# Sidechains at the interface: an antibody Fv against an SRPBCC domain

The starting design is an antibody Fv, with a heavy chain (HC) and a light chain (LC), modelled against an SRPBCC domain-containing protein from an Acidimicrobiia bacterium.

Target sequence: MKVVDSPRGVARLVGDVSASPLEVYRYFTDPELLTTWWPEQASVDERADGLYEFAWPGQDVRLVGQFIVTDPGRRLVFTWSFTHEPLPPSTVDIGFEEAGGGTRLTIEHTHGDDPDERQGYVDGWKHFVERLRGVLSDD

Starting design: VH: EVQLQQSGPDLVKPGASVKISCKTSGYLFMFYTMHWVKQSHGKSLEWIGGIDPYDGETSYNQKFKDKATMTVDKSSSTGYMELRSLTSEDSAVYYCTRNLGMFVRPSKFAYWGQGTLVTVSS VL: DIQMTQTTSSLSASLGDRVTITCSASQGINNRLNWYQQKPDGTVKLLIYYTSNLLSGVPSRFSGSGSGTDYSLTISNLEPEDIATYYCQQYNNYPLTFGGGTKLEIK

Backbone model:
């Protein structure tokens, strides 16, 4: 993942992964696939205004949110709130484009206006996407 | 719910050491830095330092570099701070704190323990 | 080190008042300023980060403002639960440093 120019309060990243756009999209929306690389448990109602919950039950931690856009293989937009963080919900906008037999993944994470937060989100998404690449390569 | 539960008050003699514990629950311990803060006589607050539980990396306020040692035990989700060569100036309440968010730089202390009173007297 | 100064150490106000607590830095801190509330029982909470961003669950009567070296915390409609000591803290430079605190009492 490579950091690209972005407005204040937005972390914007671009990178390529080695699966089709629809397959990569399912790794963000299908609970069976999500639990291979990200949460311990996932519950997903993949529709506009549908709710999702990612959970790490051993630590009593949950990431919760609501879908804004669900466009299979093209775009996914959802809100983001850890139940143990006293922060306003943020928004994640993920784009999927076919590129070179794989997918060009674009991630925009809208956060607060503190400029020091951007690097934290950049580092976090680089880590998650590298984990996803590993799982996709095993196929 | 996030909880930081500190060990109870200590009465100690000059020249001794004390080790304060901070047991945590309700969050992913390895993803949030823990910090320690000194409060003298219920007044001023002083940042002692911070520790990253992931790799044990520490940063210290130079004032406390020779006084304090911070450690963590990942298996019990517990942080520790040892104060050595105690003098009456070390008598204070000591707090452990957690950084605001996983993706937020470690400089904003969202959750605090209840504090541990350390009293140094002969 | 950046020195943080809260000139007023104690402040008395009536319920419903608008209260402003000030904090100044010995050099510019680029809005990297937090506000904390410490209740009489010793409980500490972060109210505001980056000058003006309220944490979730903090009442909207609290607000922060400022720039450069001069910052303030405003409580627009003082309530009994606001009896506390308020501290500013900068994070522009290490070591992280706090103001001396302003104790707020209700008449």
């Amino acid at each position: 993942m490579k950091v690209v120019d972005s407005p204040r309060g937005v972390a914007r990243l671009v990178g390529d992964v080695s699966a089709s756009p629809l397959e990569v999209y399912r790794y963000f929306t299908d609970p069976e696939l999500l639990t291979t690389w990200w949460p311990e448990q996932a519950s997903v109602d993949e529709r506009a205004d549908g709710l999702y919950e990612f959970a790490w039950p051993g630590q009593d931690v949950r990431l919760v949110g609501q879908f804004i856009v669900t466009d299979p293989g093209r775009r996914l937009v959802f809100t983001w709130s850890f139940t143990h963080e006293p922060l306003p919900p943020s928004t994640v906008d993920i784009g999927f484009e076919e590129a070179g037999g794989g997918t060009r993944l674009t991630i925009e994470h809208t956060h607060g206006d503190d400029p020091d937060e951007r690097q934290g989100y950049v580092d976090g998404w680089k880590h998650f996407v590298e984990r996803l690449r590993g799982v996709l390569s095993d196929d | 719910e996030v909880q930081l539960q500190q060990s109870g008050p200590d009465l100690v003699k000059p020249g001794a050491s004390v080790k304060i514990s901070c047991k945590t629950s309700g969050y992913l311990f390895m993803f949030y830095t823990m910090h320690w803060v000194k409060q003298s006589h219920g007044k001023s607050l002083e940042w002692i330092g911070g520790i990253d539980p992931y790799d044990g990396e520490t940063s210290y306020n130079q004032k406390f570099k020779d006084k304090a040692t911070m450690t963590v035990d990942k298996s019990s989700s517990t942080g520790y701070m040892e104060l050595r060569s105690l003098t009456s100036e070390d008598s204070a309440v000591y707090y452990c704190t957690r950084n605001l968010g996983m993706f937020v730089r470690p400089s904003k202390f969202a959750y605090w323990g209840q504090g541990t009173l350390v009293t140094v007297s002969s | 080190d950046i020195q943080m100064t809260q000139t007023t150490s104690s402040l008395s106000a009536s319920l419903g008042d608008r209260v402003t607590i000030t904090c100044s830095a010995s050099q510019g801190i680029n809005n990297r300023l937090n506000w904390y509330q410490q209740k009489p029982d010793g409980t500490v909470k972060l109210l505001i980060y980056y000058t003006s961003n309220l944490l979730s669950g903090v009442p909207s009567r609290f607000s922060g403002s400022g720039s450069g070296t001069d910052y303030s915390l405003t409580i627009s409609n003082l309530e009994p639960e606001d009896i506390a000591t308020y501290y500013c803290q900068q994070y522009n430079n290490y070591p992280l440093t706090f103001g001396g605190g302003t104790k707020l009492e209700i008449k």

Numbering runs sequentially along each chain, without an antibody numbering scheme. Both chains meet the target's His84–Leu87 loop, HC CDR3 lies along a helix near target Gly120, and the LC faces the acidic stretch around target Asp114. All structures and outcomes here come from computed predictions of the interface, not from measurements.

## 1. LC position 54

Q: What does valine in place of LC Leu54 do?

A: The score is essentially unchanged. This CDR2 leucine only grazes target Pro88, and valine makes no lasting contact, so there seems little to lose.

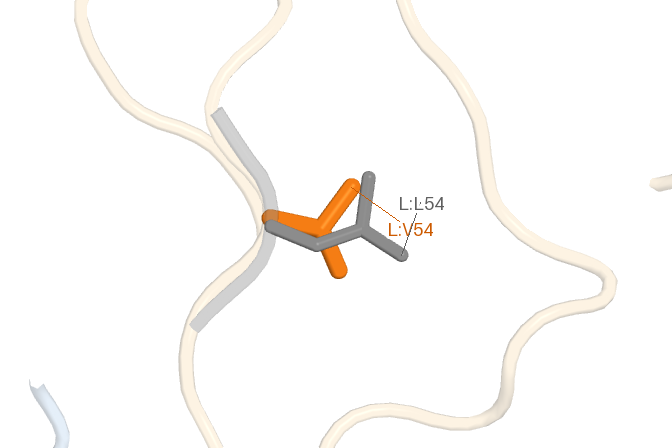
Valine in place of LC Leu54, with the old side chain gray and the new one orange; target residues, blue in these close-ups, are too distant to appear. Here and below, any dashes link polar atoms that lie close in one sampled model; a bond that most other predictions lack is treated as absent in the text.

## 2. LC position 50

Q: How does aspartate in place of LC Tyr50 fare?

A: It is inferior by the score, and the model cannot place it reliably. The CDR2 tyrosine hydrogen-bonds to target Arg8 and rests against Asp113, Asp114 and Pro115. Aspartate removes that ring and probably brings unwelcome negative charge to an acidic patch.

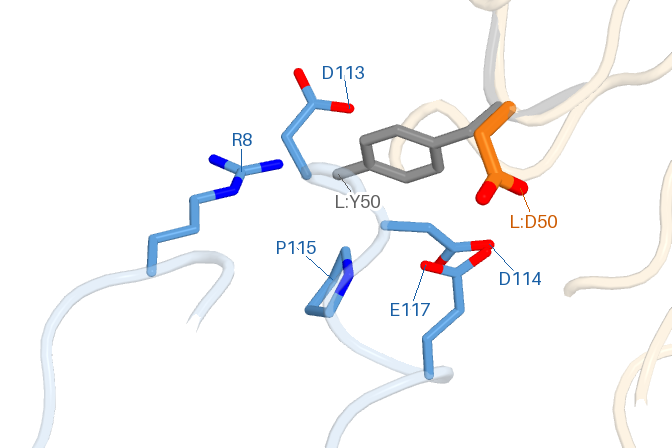
Aspartate in place of LC Tyr50, overlaid on the earlier pose near target Arg8, Asp113, Asp114 and Pro115.

## 3. HC positions 105 and 108

Q: What about tyrosine in place of HC Arg105, with phenylalanine in place of HC Lys108?

A: The modelled interface deteriorates, and the pose becomes uncertain. In CDR3, the arginine lies against target Asp116 and the lysine forms a salt bridge with Asp114. Losing positive charge here is a plausible cause, though neither substitution is tested alone.

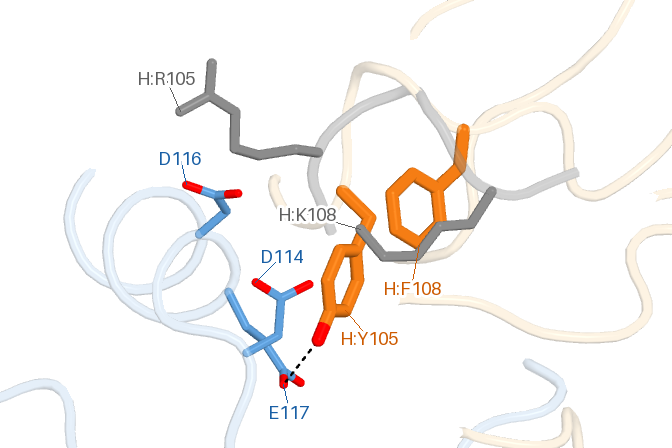
Tyrosine in place of HC Arg105 and phenylalanine in place of HC Lys108, near target Asp114, Asp116 and Glu117.

## 4. HC position 103 and LC position 55

Q: What follows from glutamate in place of HC Phe103 and phenylalanine in place of LC Leu55?

A: This design is less likely to bind, by the model, and has no dependable pose. HC Phe103 covers target Gly120, Tyr121 and Gly124, while LC Leu55 touches Pro86. Glycines leave a flat helix surface that should suit a ring better than a charge, but crowding at Pro86 could also be responsible.

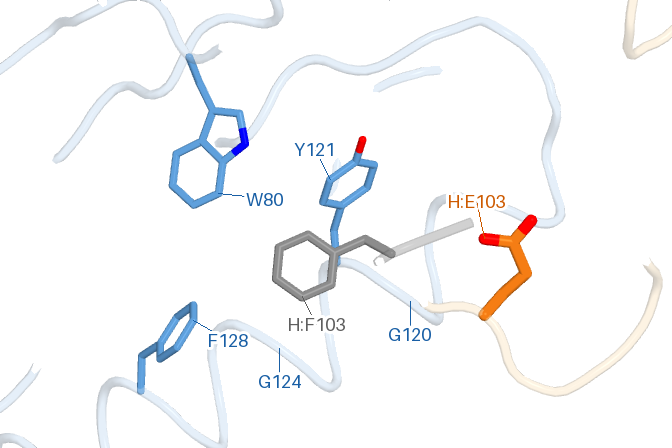
Glutamate in place of HC Phe103, overlaid on the earlier pose near target Gly120, Tyr121 and Gly124.

## 5. HC position 100

Q: How does tryptophan in place of HC Leu100 perform?

A: The modelled interaction gets weaker. The CDR3 leucine nestles against target Pro86 and Leu87. Tryptophan may be too bulky there, although the model offers no trustworthy pose to check.

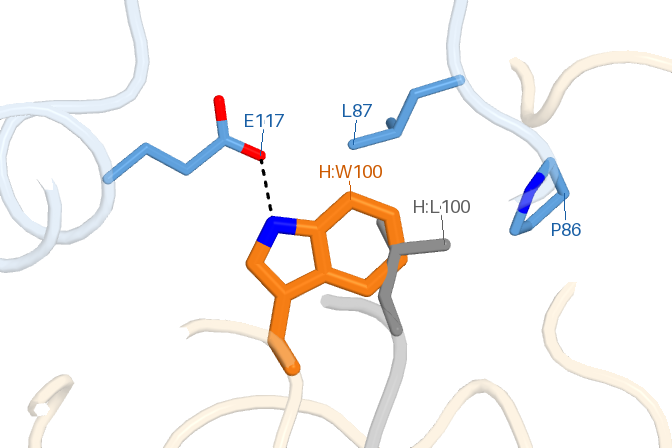
Tryptophan in place of HC Leu100, near target Pro86, Leu87 and Glu117.

## 6. HC position 26

Q: Does alanine in place of HC Gly26 matter?

A: The score hardly moves. Either residue at this CDR1 position just brushes target Gln59, Asp60, Val61 and His84. Elsewhere, HC Val104 loses contact with target Glu117, at no evident cost.

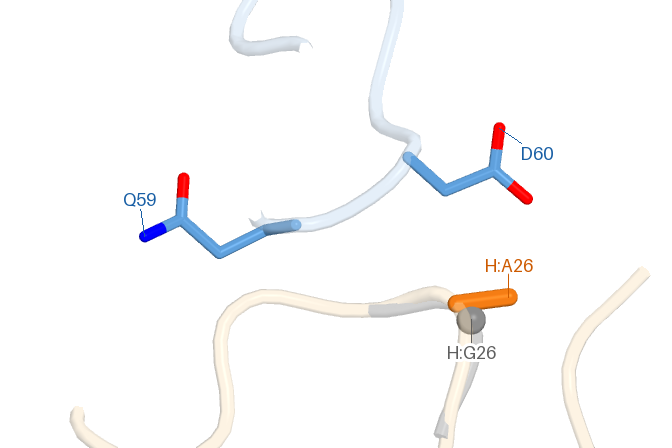
Alanine in place of HC Gly26, near target Gln59 and Asp60.

## 7. LC position 56

Q: What happens with asparagine in place of LC Ser56?

A: The modelled interface improves, making this the best design so far. Asparagine keeps this CDR2 position's hydrogen bonds to the backbone of target Pro86 and Leu87, and its packing on Pro86. It also leans on Leu87, which may explain the gain.

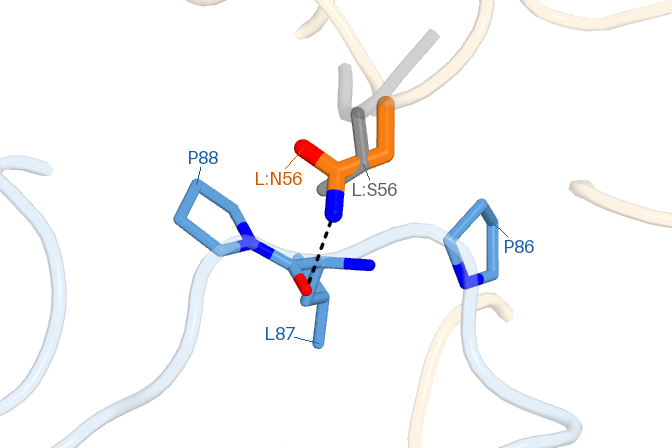
Asparagine in place of LC Ser56, beside target Pro86, Leu87 and Pro88.

## 8. HC position 103 and LC position 56

Q: What about tryptophan in place of HC Phe103, plus isoleucine in place of LC Asn56?

A: The pair scores about level with the best design so far and is not kept. Tryptophan trades the phenylalanine's current contacts with target Trp80, Tyr121 and Phe128 for Asp123 and His127. Isoleucine reaches target Pro88 but loses the hydrogen bond to Leu87, and HC Lys108 gains a salt bridge with target Glu117. Gains and losses may cancel.

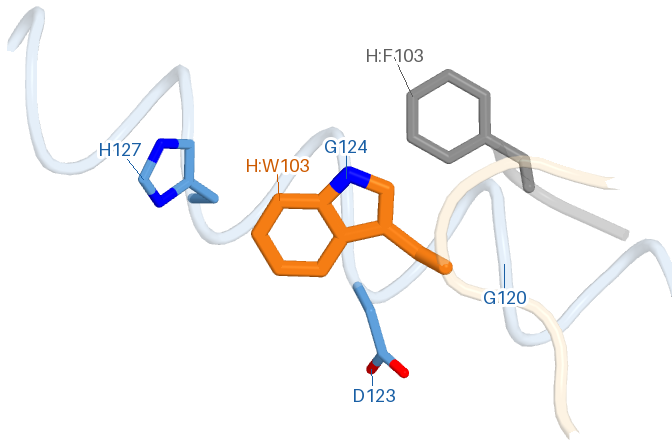
Tryptophan in place of HC Phe103, with the old binder overlaid on the new pose, near target Gly120, Asp123, Gly124 and His127.

## 9. HC positions 98 and 100

Q: How do tyrosine in place of HC Arg98 and arginine in place of HC Leu100 fare?

A: The design is predicted to bind more weakly, with no settled pose. Arg98 had hydrogen-bonded to the backbone of target His84, and Leu100 had offered a nonpolar surface to Pro86 and Leu87. Disturbing either could loosen the hold on this loop.

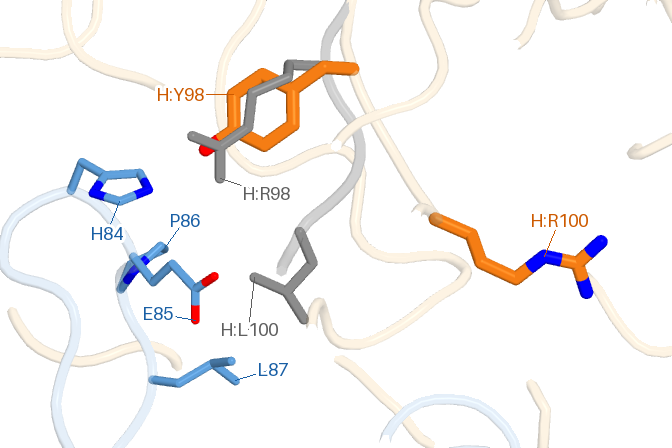
Tyrosine in place of HC Arg98 and arginine in place of HC Leu100, overlaid on the earlier pose near target His84 through Leu87.

## 10. HC position 101

Q: What does tyrosine in place of HC Gly101 do?

A: The modelled interaction gets much stronger, and this becomes the best design so far. Glycine scarcely reaches target Glu85 and Leu87. Tyrosine appears to fill vacant space, contacting Leu87, Asp114, Asp116 and Glu117 and hydrogen-bonding to Asp114.

Other contacts shift too. HC Phe29 gains a backbone hydrogen bond to target Gln59, and HC Phe31 meets target His127 and Phe128. HC Tyr32 and Met102 loosen from target Glu85, as does HC Leu28 from Gln59.

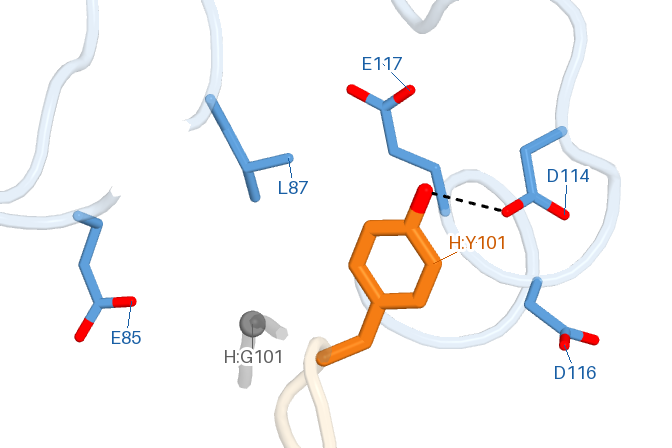
Tyrosine in place of HC Gly101, among target Glu85, Leu87, Asp114, Asp116 and Glu117.

## 11. HC position 32

Q: What comes of phenylalanine in place of HC Tyr32?

A: The score stays about the same. Both rings only skim target Glu85, so the hydroxyl seems dispensable in this pose. HC Glu1 picks up a backbone hydrogen bond to target His84, without a clear benefit.

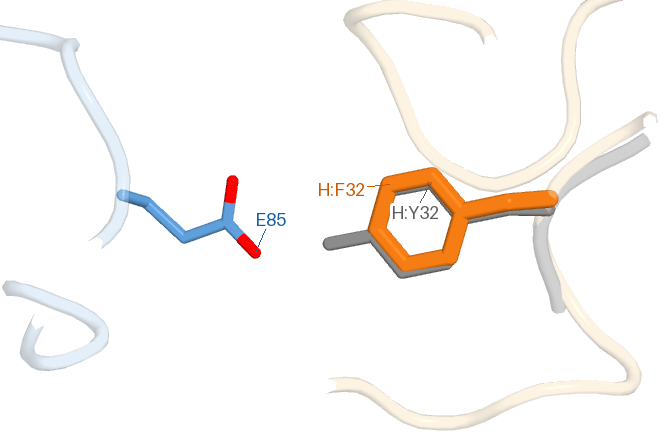
Phenylalanine in place of HC Tyr32, near target Glu85.

## 12. LC position 92

Q: And aspartate in place of LC Asn92?

A: It makes no real difference to the score. Neither residue at this CDR3 position stays in contact with the target, which probably explains why the charge is tolerated.

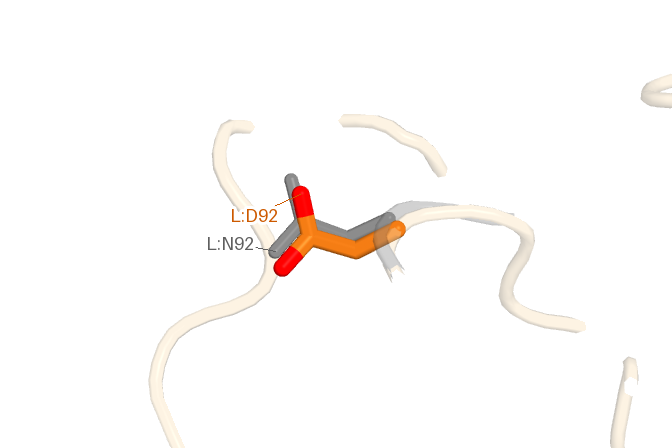
Aspartate in place of LC Asn92, with no target residue near enough to draw.

## 13. HC position 28 and LC position 91

Q: What happens with proline in place of HC Leu28 and phenylalanine in place of LC Tyr91?

A: The modelled interface deteriorates sharply. Proline keeps the leucine's contact with target Val61 but exchanges Trp56 for His84. HC Gly26 and Phe29 lose their backbone hydrogen bonds to target Gln59, and HC Phe31 leaves His127. LC position 91 is only marginally in contact either way. A proline-distorted HC CDR1 is a reasonable guess, but the pair cannot be separated.

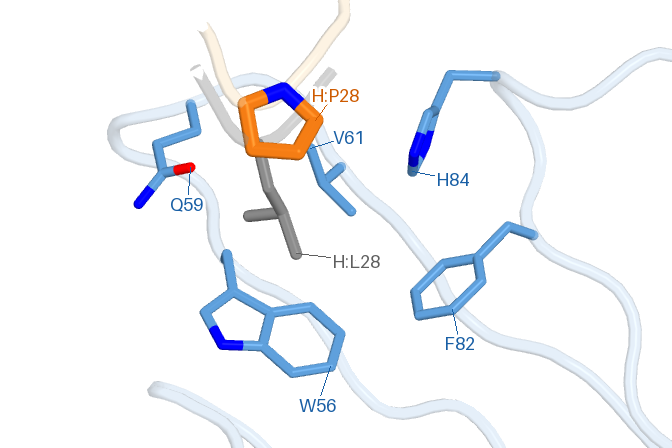
Proline in place of HC Leu28, near target Trp56, Gln59, Val61 and His84.

## 14. HC position 32

Q: How does lysine in place of HC Tyr32 fare?

A: It is inferior by the score. Lysine turns a faint contact with target Glu85 into a salt bridge, and HC Glu1 hydrogen-bonds to target His84, but HC Phe103 loses target Phe128. Since phenylalanine is tolerated at position 32, a ring may support the surrounding loops in a way the salt bridge cannot replace.

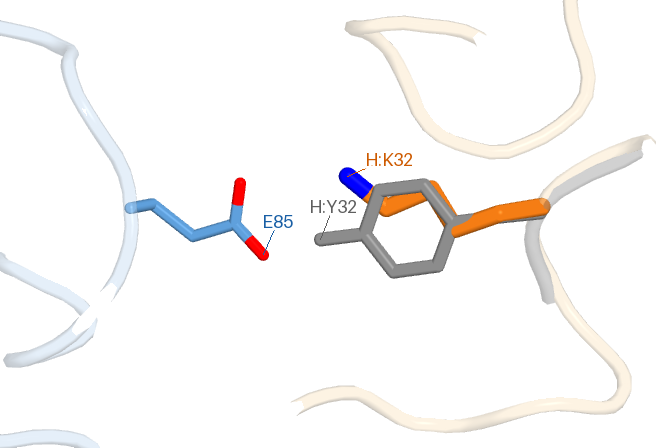
Lysine in place of HC Tyr32, near target Glu85.

## 15. HC position 29

Q: What does isoleucine in place of HC Phe29 do?

A: Predicted binding is far weaker. The backbone hydrogen bond to target Gln59 fades to a glancing contact, although HC Leu28 now touches Gln59. Because the lost bond uses the backbone, the phenylalanine ring may act indirectly, by holding CDR1 in shape.

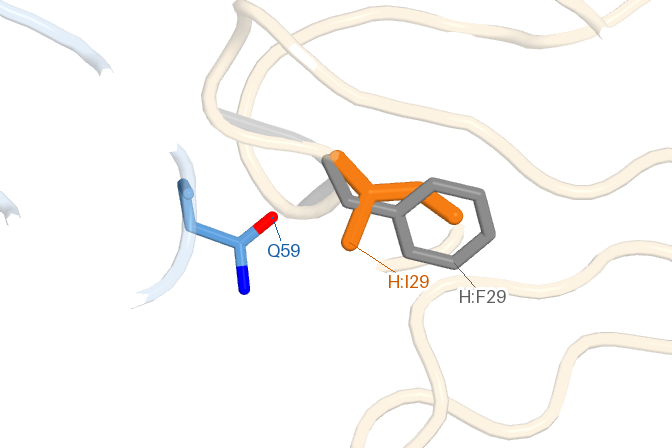
Isoleucine in place of HC Phe29, near target Gln59.

## 16. HC positions 106 and 110

Q: What about alanine in place of HC Pro106, with valine in place of HC Ala110?

A: The design is predicted to bind more tightly and becomes the best design so far. Neither old CDR3 residue holds a consistent contact at this stage. Alanine now meets target Asp116 and valine meets Pro86. Added packing or a more adaptable loop could help, and the credit belongs to the pair.

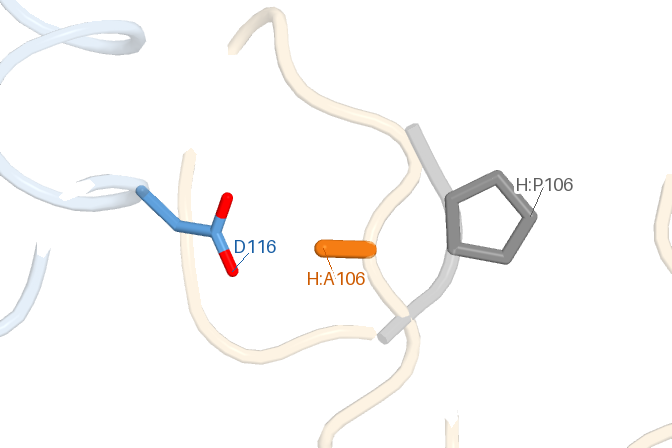
Alanine in place of HC Pro106, beside target Asp116.

## What this target wants

The best design overall carries LC Asn56 with HC Tyr101, Ala106 and Val110. It is far superior to the start by the score, and its interface is confidently predicted.

Final design: VH: EVQLQQSGPDLVKPGASVKISCKTSGYLFMFYTMHWVKQSHGKSLEWIGGIDPYDGETSYNQKFKDKATMTVDKSSSTGYMELRSLTSEDSAVYYCTRNLYMFVRASKFVYWGQGTLVTVSS VL: DIQMTQTTSSLSASLGDRVTITCSASQGINNRLNWYQQKPDGTVKLLIYYTSNLLNGVPSRFSGSGSGTDYSLTISNLEPEDIATYYCQQYNNYPLTFGGGTKLEIK

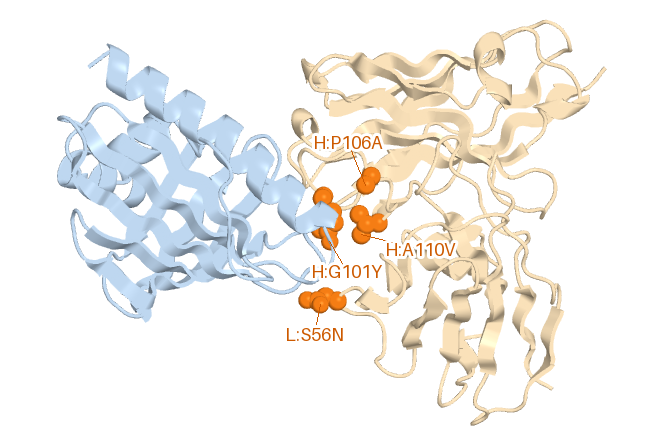
The final complex, with the target pale blue, the binder pale orange and the substituted side chains as orange spheres.

The predictions favor tyrosine at HC 101, spanning target Leu87 and the acidic patch around Asp114. Beside that patch, they favor keeping LC Tyr50 and the positive pair HC Arg105 and Lys108.

Along the target's His84–Pro88 loop, they favor modest nonpolar side chains at HC 100 and 110, the latter tested only with Ala106. Asparagine suits LC 56, and HC Arg98 ends up salt-bridged to target Glu85. An aromatic ring appears to suit HC 103, against the target helix, while HC Leu28, HC Phe29 and a ring at HC 32 seem to keep CDR1 well seated.

The model argues against aspartate at LC 50, tryptophan at HC 100, lysine at HC 32 and isoleucine at HC 29. Proline at HC 28 and charge at HC 100 or 103 are suspect, though seen only in pairs. The substitutions tried at the fringe, at HC 26, LC 54 and LC 92, make little predicted difference.